Designing a minibinder for a pentapeptide repeat protein

An arginine, with its long, positively charged side chain, stands out among the alanines, leucines and polar residues of the loops that form this site. The target is a pentapeptide repeat family protein from Leptolyngbya sp. NIES-2104, possibly a single domain of it, and the binder is a 91-residue miniprotein. All structures and binding effects here are calculated, and only experiments could confirm them.

Target sequence: MAGADLRNADLSNARLAQSTLNGADLVNANLSSAYLGEASFRGATLRNANLKDAVKFDSYMAILCNTVMPDGSVASTER

Starting binder: SPRVRITAADRAEVRERSPPLRREFRRLGKERGLSEDGIESVQDLAILAYIWYRKSGASPEEAVALLRAHMPTPESRELAIDFFRRLLEEQ

The two are predicted to dock like this:
Amino acid sequence: MAGADLRNADLSNARLAQSTLNGADLVNANLSSAYLGEASFRGATLRNANLKDAVKFDSYMAILCNTVMPDGSVASTER
Amino acid sequence: SPRVRITAADRAEVRERSPPLRREFRRLGKERGLSEDGIESVQDLAILAYIWYRKSGASPEEAVALLRAHMPTPESRELAIDFFRRLLEEQ
């Protein structure tokens, strides 16, 4: 089952708390400053996504590759 | 290049055109026990589905399916789908 296709979406400052983005394709998405408390990203693909300053991002089981994390660091979880 | 691109301007534009609808669904969400964050997520996800529908050439049923997949409780699902359908009724 494919999740939402949000590639290249500008979701800056979006309020997505308590939602599920499991399995979503967020490649190149801008999630900067988004409110993500209790949101789930299990299996979501965040390659090249920008999460700078996002609030309460939980990376549990998300797929990261060249992903800008809330603190500005770049993370990858792919092998 | 991507055929569908959701921008911050798109999101703002839909949100600015729907204040009475957003107030109605805030009240409905409170009645169903959603938190303020849950209410905002219902509205923002429905707006995203609406923009995707308008720009992608997809059917309304495809947009509804995305909302079902991304709202974790029946209450939030029903509200998000209802909000999306109200946006379809054209402002």

At the start, the binder's Ile6 and Arg11 meet the target around Asp10. The binder's second helix runs along the target from Leu11 to Ala17, passing that arginine, Arg15, while its third helix rests against target Ala4, Thr20 and Leu21. Each trial changes binder residues in the parent, the best design so far, and is compared with it.

What does Glu40Asp do in the second helix?

Prediction: It scores above the parent and is carried forward. The glutamate only packs against target Arg15, whereas the aspartate also forms a salt bridge with it. The shorter side chain probably places its negative charge better.

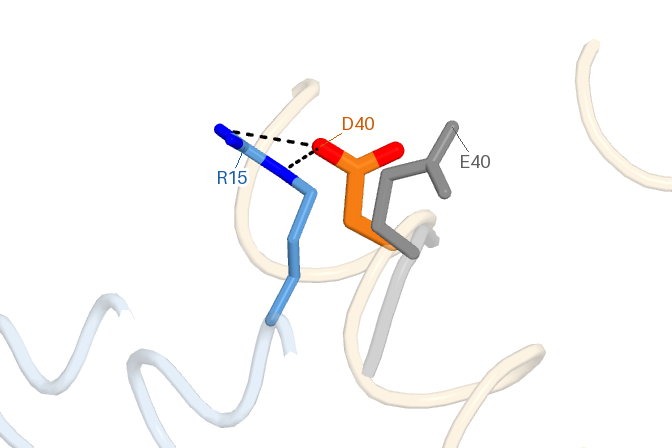
Glu40Asp beside target Arg15, with the old side chain in gray, the new one in orange and target residues in blue. These views use one predicted model apiece and draw its polar contacts as dashes; the text counts only contacts that most of the models share.

How does Arg11Tyr fare in the first helix?

Prediction: The calculation strongly disfavors it, and no reliable complex emerges. The arginine hydrogen-bonds to the backbone of target Asp10 and Ser12 and packs against target Leu11 and Ala14. A rigid ring probably cannot reproduce this combination.

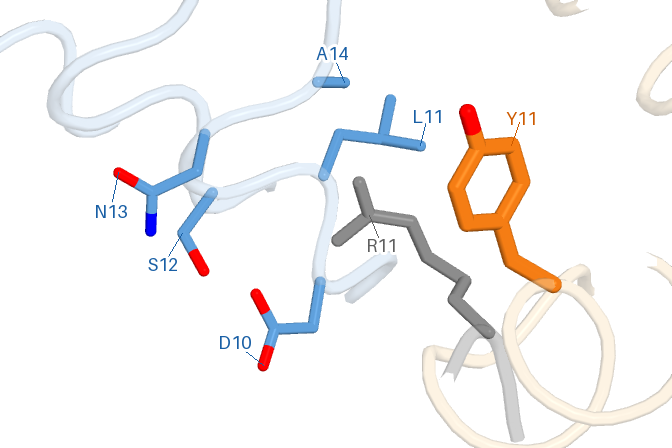
Arg11Tyr with target residues Asp10 through Ala14.

What follows from Arg5Gln/Ile6Trp, in the binder's opening loop?

Prediction: The pair scores far below the parent, with no trustworthy placement on the target. Binder Arg5 only grazes target Asn8, while Ile6 makes a backbone-to-backbone hydrogen bond with target Asp10. Tryptophan's bulk might displace that backbone, but the two effects cannot be separated.

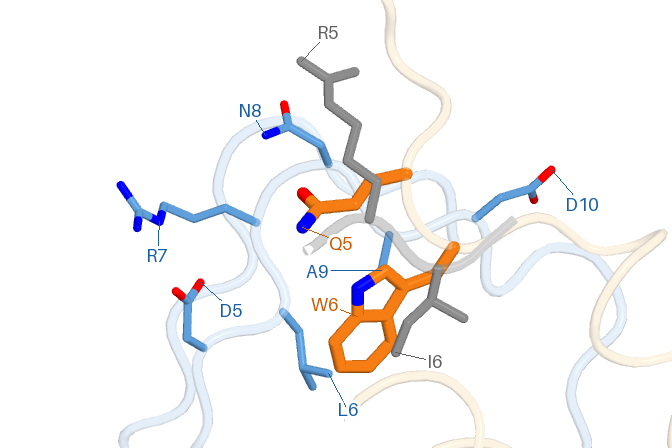
Arg5Gln/Ile6Trp with target residues Asp5 through Asp10.

What is the effect of Leu45Ala in the second helix?

Prediction: It is heavily disfavored, leaving the binder's position uncertain. The leucine packs against target Leu16, and alanine is presumably too short to maintain that hydrophobic contact.

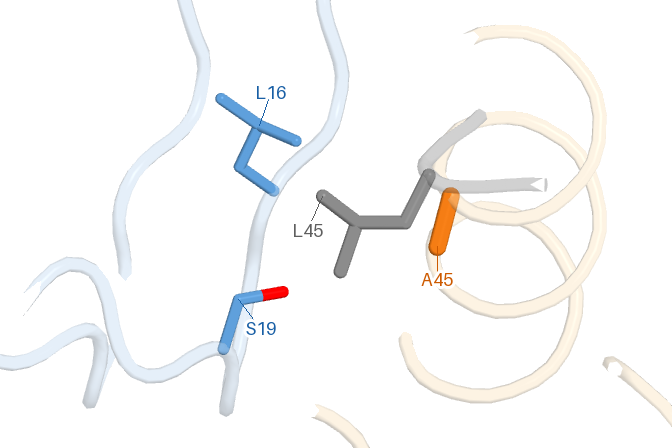
Leu45Ala near target Leu16 and Ser19.

How does Arg11Leu compare with the parent?

Prediction: It scores lower. Leucine still touches target Ala14, but loses the packing on target Leu11 and both backbone hydrogen bonds, which a hydrocarbon side chain cannot make. Elsewhere, binder His70 loses a hydrogen bond to the backbone of target Ala4, and binder Arg26 comes near the like charge of target Arg15.

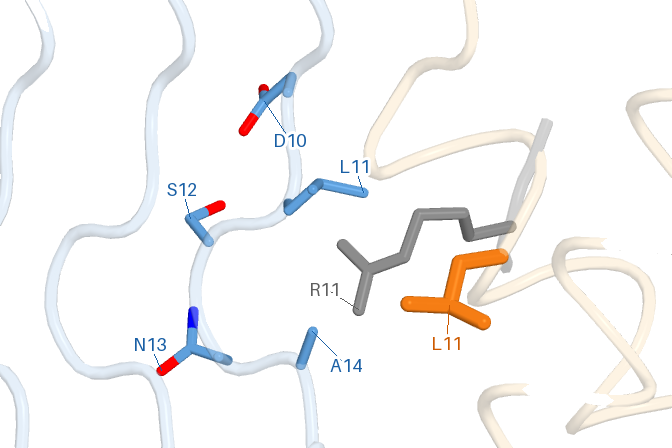
Arg11Leu with target residues Asp10 through Ala14.

What about Pro72Leu, in the loop after the third helix?

Prediction: The calculation disfavors it. Proline just brushes target Gln18 and Ser19, while leucine packs against both and against target Thr20. The added contact does not explain the decline, though the loop may benefit from proline's stiffness.

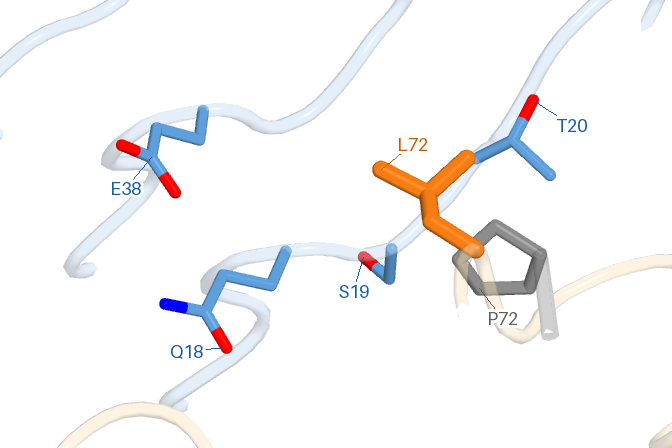
Pro72Leu near target Gln18, Ser19 and Thr20.

Does Arg3Lys make a difference in the opening loop?

Prediction: It scores about level with the parent, which is retained. The arginine forms a salt bridge with target Asp5 but also sits near the positive target Arg7. Lysine makes no lasting contact, so losing an attraction and a repulsion may roughly cancel.

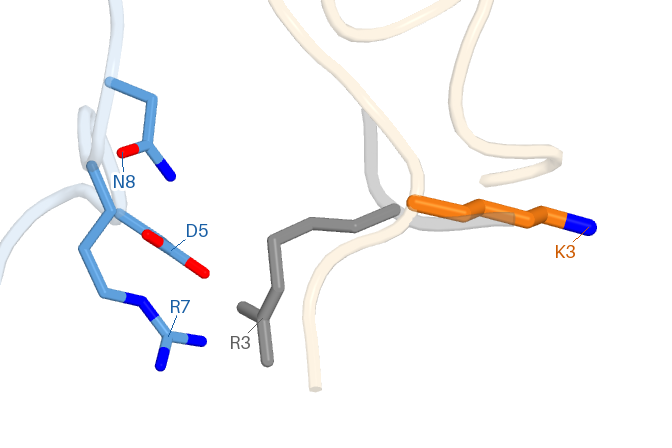
Arg3Lys near target Asp5, Arg7 and Asn8.

How do the two loop changes Ile6Lys/Pro72Leu fare together?

Prediction: They score far below the parent and yield no dependable complex. Pro72Leu alone costs less, which implicates the lysine. Although binder Ile6 bonds to target Asp10 through its backbone, its branched side chain may help hold that backbone in position.

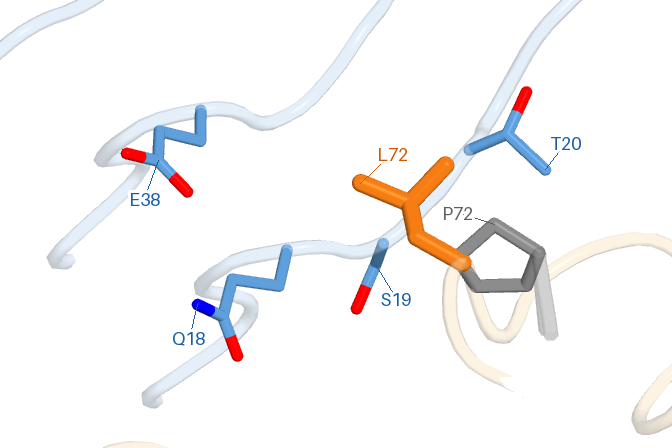
The Pro72Leu change of this pair, near target Gln18, Ser19 and Thr20.

What comes of Arg11Tyr/Pro72Ile?

Prediction: This combination is strongly disfavored, and the binder cannot be placed with confidence. Arg11Tyr alone does as much, presumably by removing the bonds to target Asp10 and Ser12, so little can be learned about isoleucine in the loop beside target Gln18.

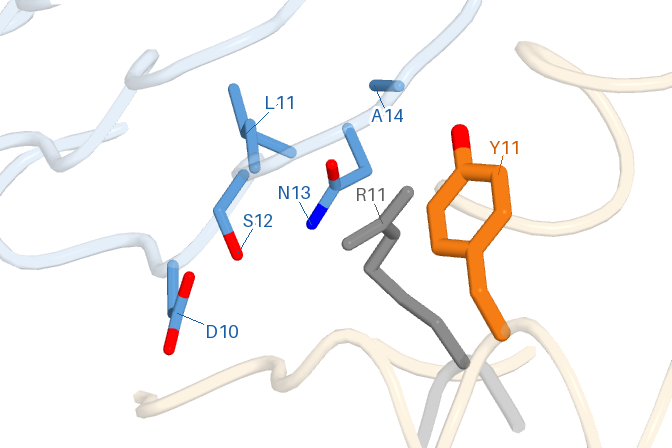
The Arg11Tyr change of this pair, with target residues Asp10 through Ala14.

Where does Arg11Leu/Ala69Thr stand?

Prediction: It scores far below the parent. The leucine again keeps only the contact with target Ala14, and binder Arg26 again approaches target Arg15. In the third helix, threonine skims target Thr20 just as alanine does. The drop exceeds that of Arg11Leu alone, suggesting a cost from threonine that the contacts do not reveal.

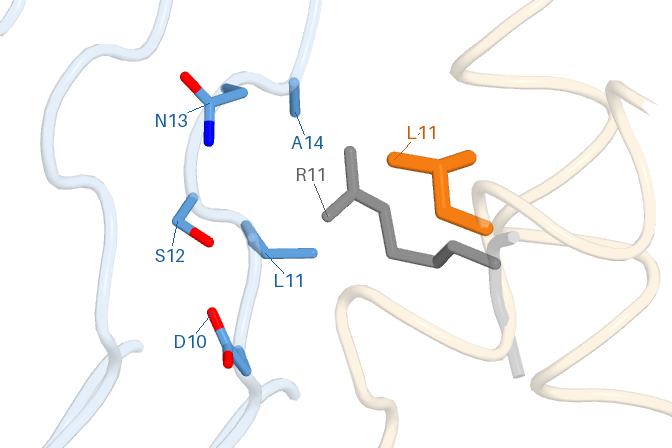
The Arg11Leu change of this pair, with target residues Asp10 through Ala14.

What does Ser76Lys do in the fourth helix?

Prediction: The calculation favors it, and it joins Asp40 in the new parent. Serine has no stable contact with the target, but lysine hydrogen-bonds to both the side chain and the backbone of target Gln18, probably thanks to its longer reach. Binder Arg5 also gains a hydrogen bond to the backbone of target Asn8.

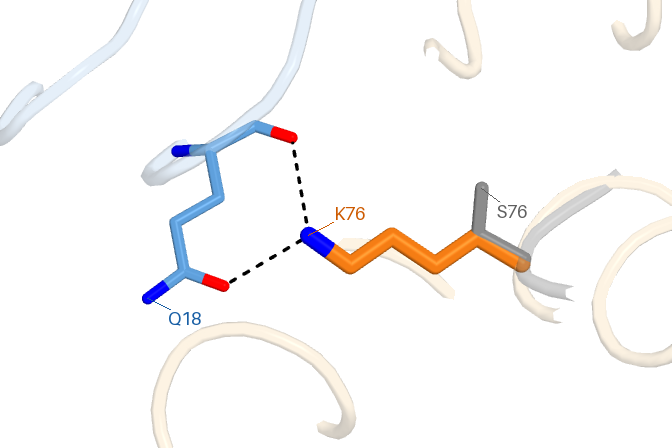
Ser76Lys beside target Gln18.

How does the second helix respond to Gly38Leu/Ser41Arg?

Prediction: The design scores far below the parent, with no credible bound arrangement. Binder Gly38 lightly touches target Gln18, and Ser41 packs on target Leu16 while hydrogen-bonding to the backbone of target Ala17. Larger side chains may crowd this close approach, though either change could be responsible.

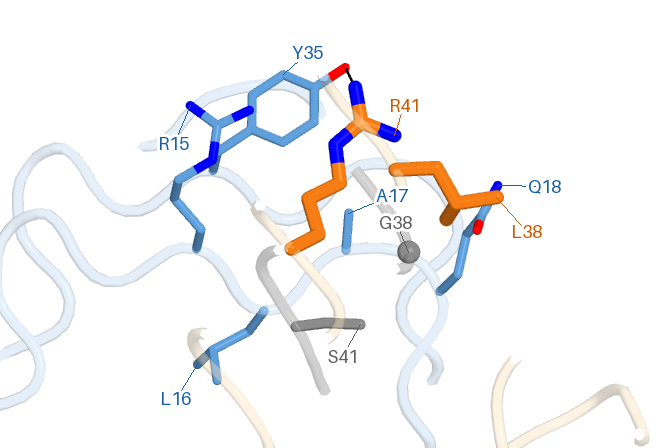
Gly38Leu/Ser41Arg with target Arg15 through Gln18 and Tyr35.

What results from Lys30Arg/Ser41Gly?

Prediction: The pair is favored, and both changes are kept. Neither lysine nor arginine at position 30, in the first helix, holds a contact with the target. Glycine gives up serine's packing and hydrogen bond and only grazes target Arg15, Leu16 and Ala17. Meanwhile, binder Asp37 regains a salt bridge with target Arg15 seen in the starting design, and adds packing and a hydrogen bond with target Tyr35. Glycine may let the helix settle differently, but its contribution is not isolated.

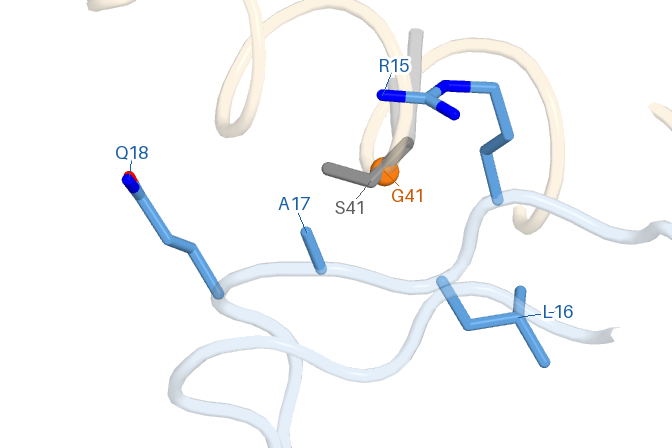
The Ser41Gly change of this pair, with target Arg15 through Gln18.

How does Leu48Met fare in the second helix?

Prediction: It scores far below the parent. Leucine packs against target Leu11, and methionine touches both that residue and target Leu16. The contacts do not account for the loss, although a branched, less flexible side chain may fit better.

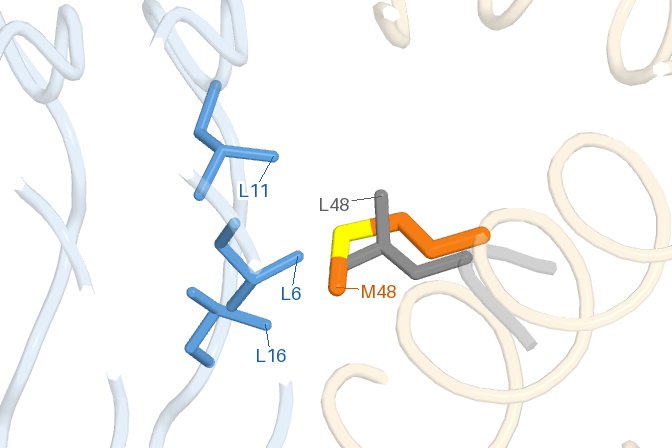
Leu48Met among target Leu6, Leu11 and Leu16.

What happens with Ser35Pro/Lys76Phe?

Prediction: The calculation heavily disfavors the pair and finds no convincing complex. Binder Ser35, in the loop before the second helix, and Lys76 both hydrogen-bond to target Gln18. Neither new side chain can do so, which is a plausible cause, but their separate costs are unknown.

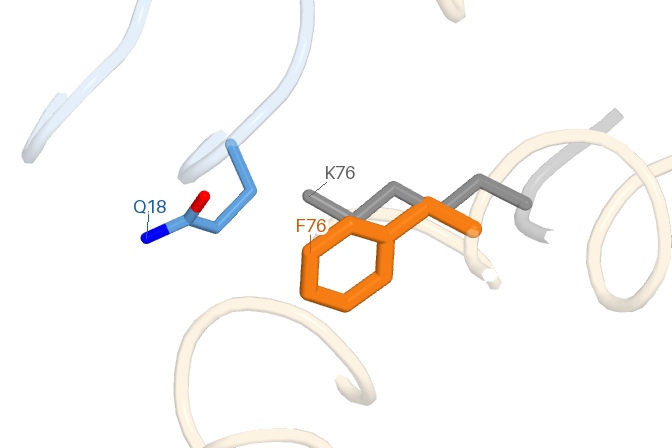
The Lys76Phe change of this pair, beside target Gln18.

What is the outcome of Arg11His/Gly41Ser?

Prediction: It scores far below the parent, and its placement is unreliable. Histidine may be too short to reach the backbone of target Asp10 and Ser12. Earlier parents accommodate serine beside target Leu16, making histidine the likelier cause, though it is not tested alone.

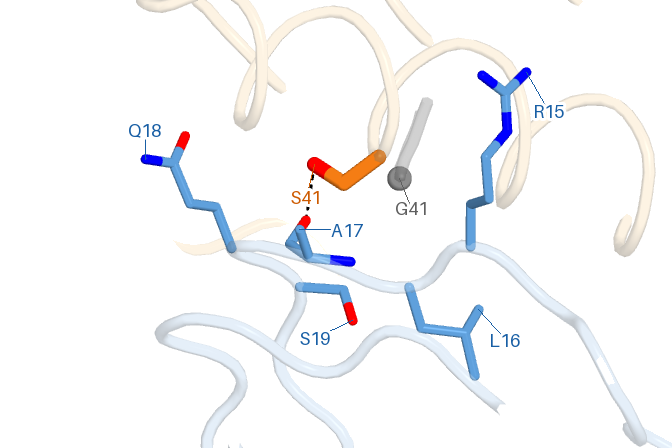
The Gly41Ser change of this pair, with target Arg15 through Ser19.

What does Asp44Glu do in the second helix?

Prediction: It scores above the parent and replaces it. Both residues pack on target Arg15 and hydrogen-bond to its backbone, but glutamate also packs against target Ala14 and Leu16. Its extra methylene group appears to widen the contact while preserving the bond.

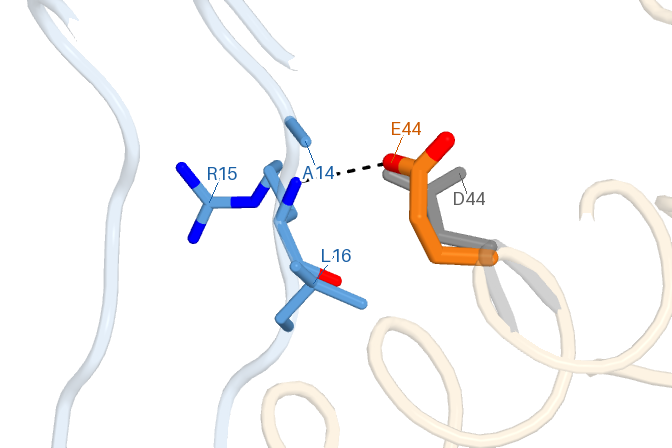
Asp44Glu with target Ala14, Arg15 and Leu16.

How does Arg11Lys compare?

Prediction: The calculation disfavors it. Lysine preserves the charge and the hydrogen bonds to the backbone of target Asp10 and Ser12, but loses the packing on target Leu11 and Ala14. Binder Ala8 also loses contact with target Asp10. Arginine's broad, flat tip seems to matter along with its bonds.

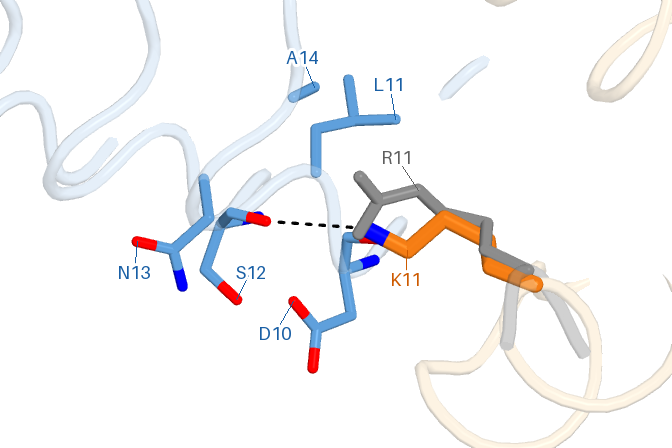
Arg11Lys with target residues Asp10 through Ala14.

The best design overall carries Lys30Arg/Glu40Asp/Ser41Gly/Asp44Glu/Ser76Lys. It scores far above the starting binder, and its interface is predicted with confidence.

Final binder: SPRVRITAADRAEVRERSPPLRREFRRLGRERGLSEDGIDGVQELAILAYIWYRKSGASPEEAVALLRAHMPTPEKRELAIDFFRRLLEEQ

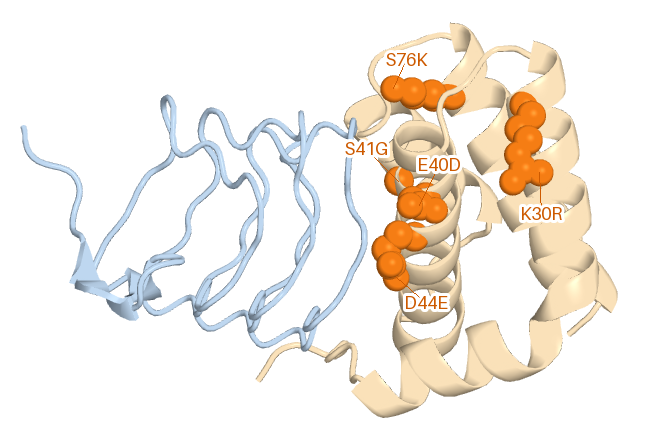
The whole final complex, with the target in pale blue, the binder in pale orange and side chains that differ from the start as orange spheres.

For this target, the predictions favor acidic binder residues around target Arg15: Asp37 and Asp40 for salt bridges, and the longer Glu44 for packing and a backbone hydrogen bond. They favor arginine at binder position 11, where it both bonds to the target's backbone and packs against it. Binder Leu45 and Leu48 supply hydrophobic contact with target Leu16 and Leu11, while binder Ser35 and Lys76 offer hydrogen bonds to target Gln18. Binder Ile6 and His70 pair with the backbone of target Asp10 and Thr20, although His70 is never varied.

The calculations argue against replacing binder Arg11, shortening Leu45, or putting methionine at position 48 or leucine at position 72. With less certainty, since the evidence comes from paired changes, they favor keeping Ile6 and Ala69 and avoiding bulk at binder positions 38 and 41. Extra contact alone does not reliably improve predicted binding.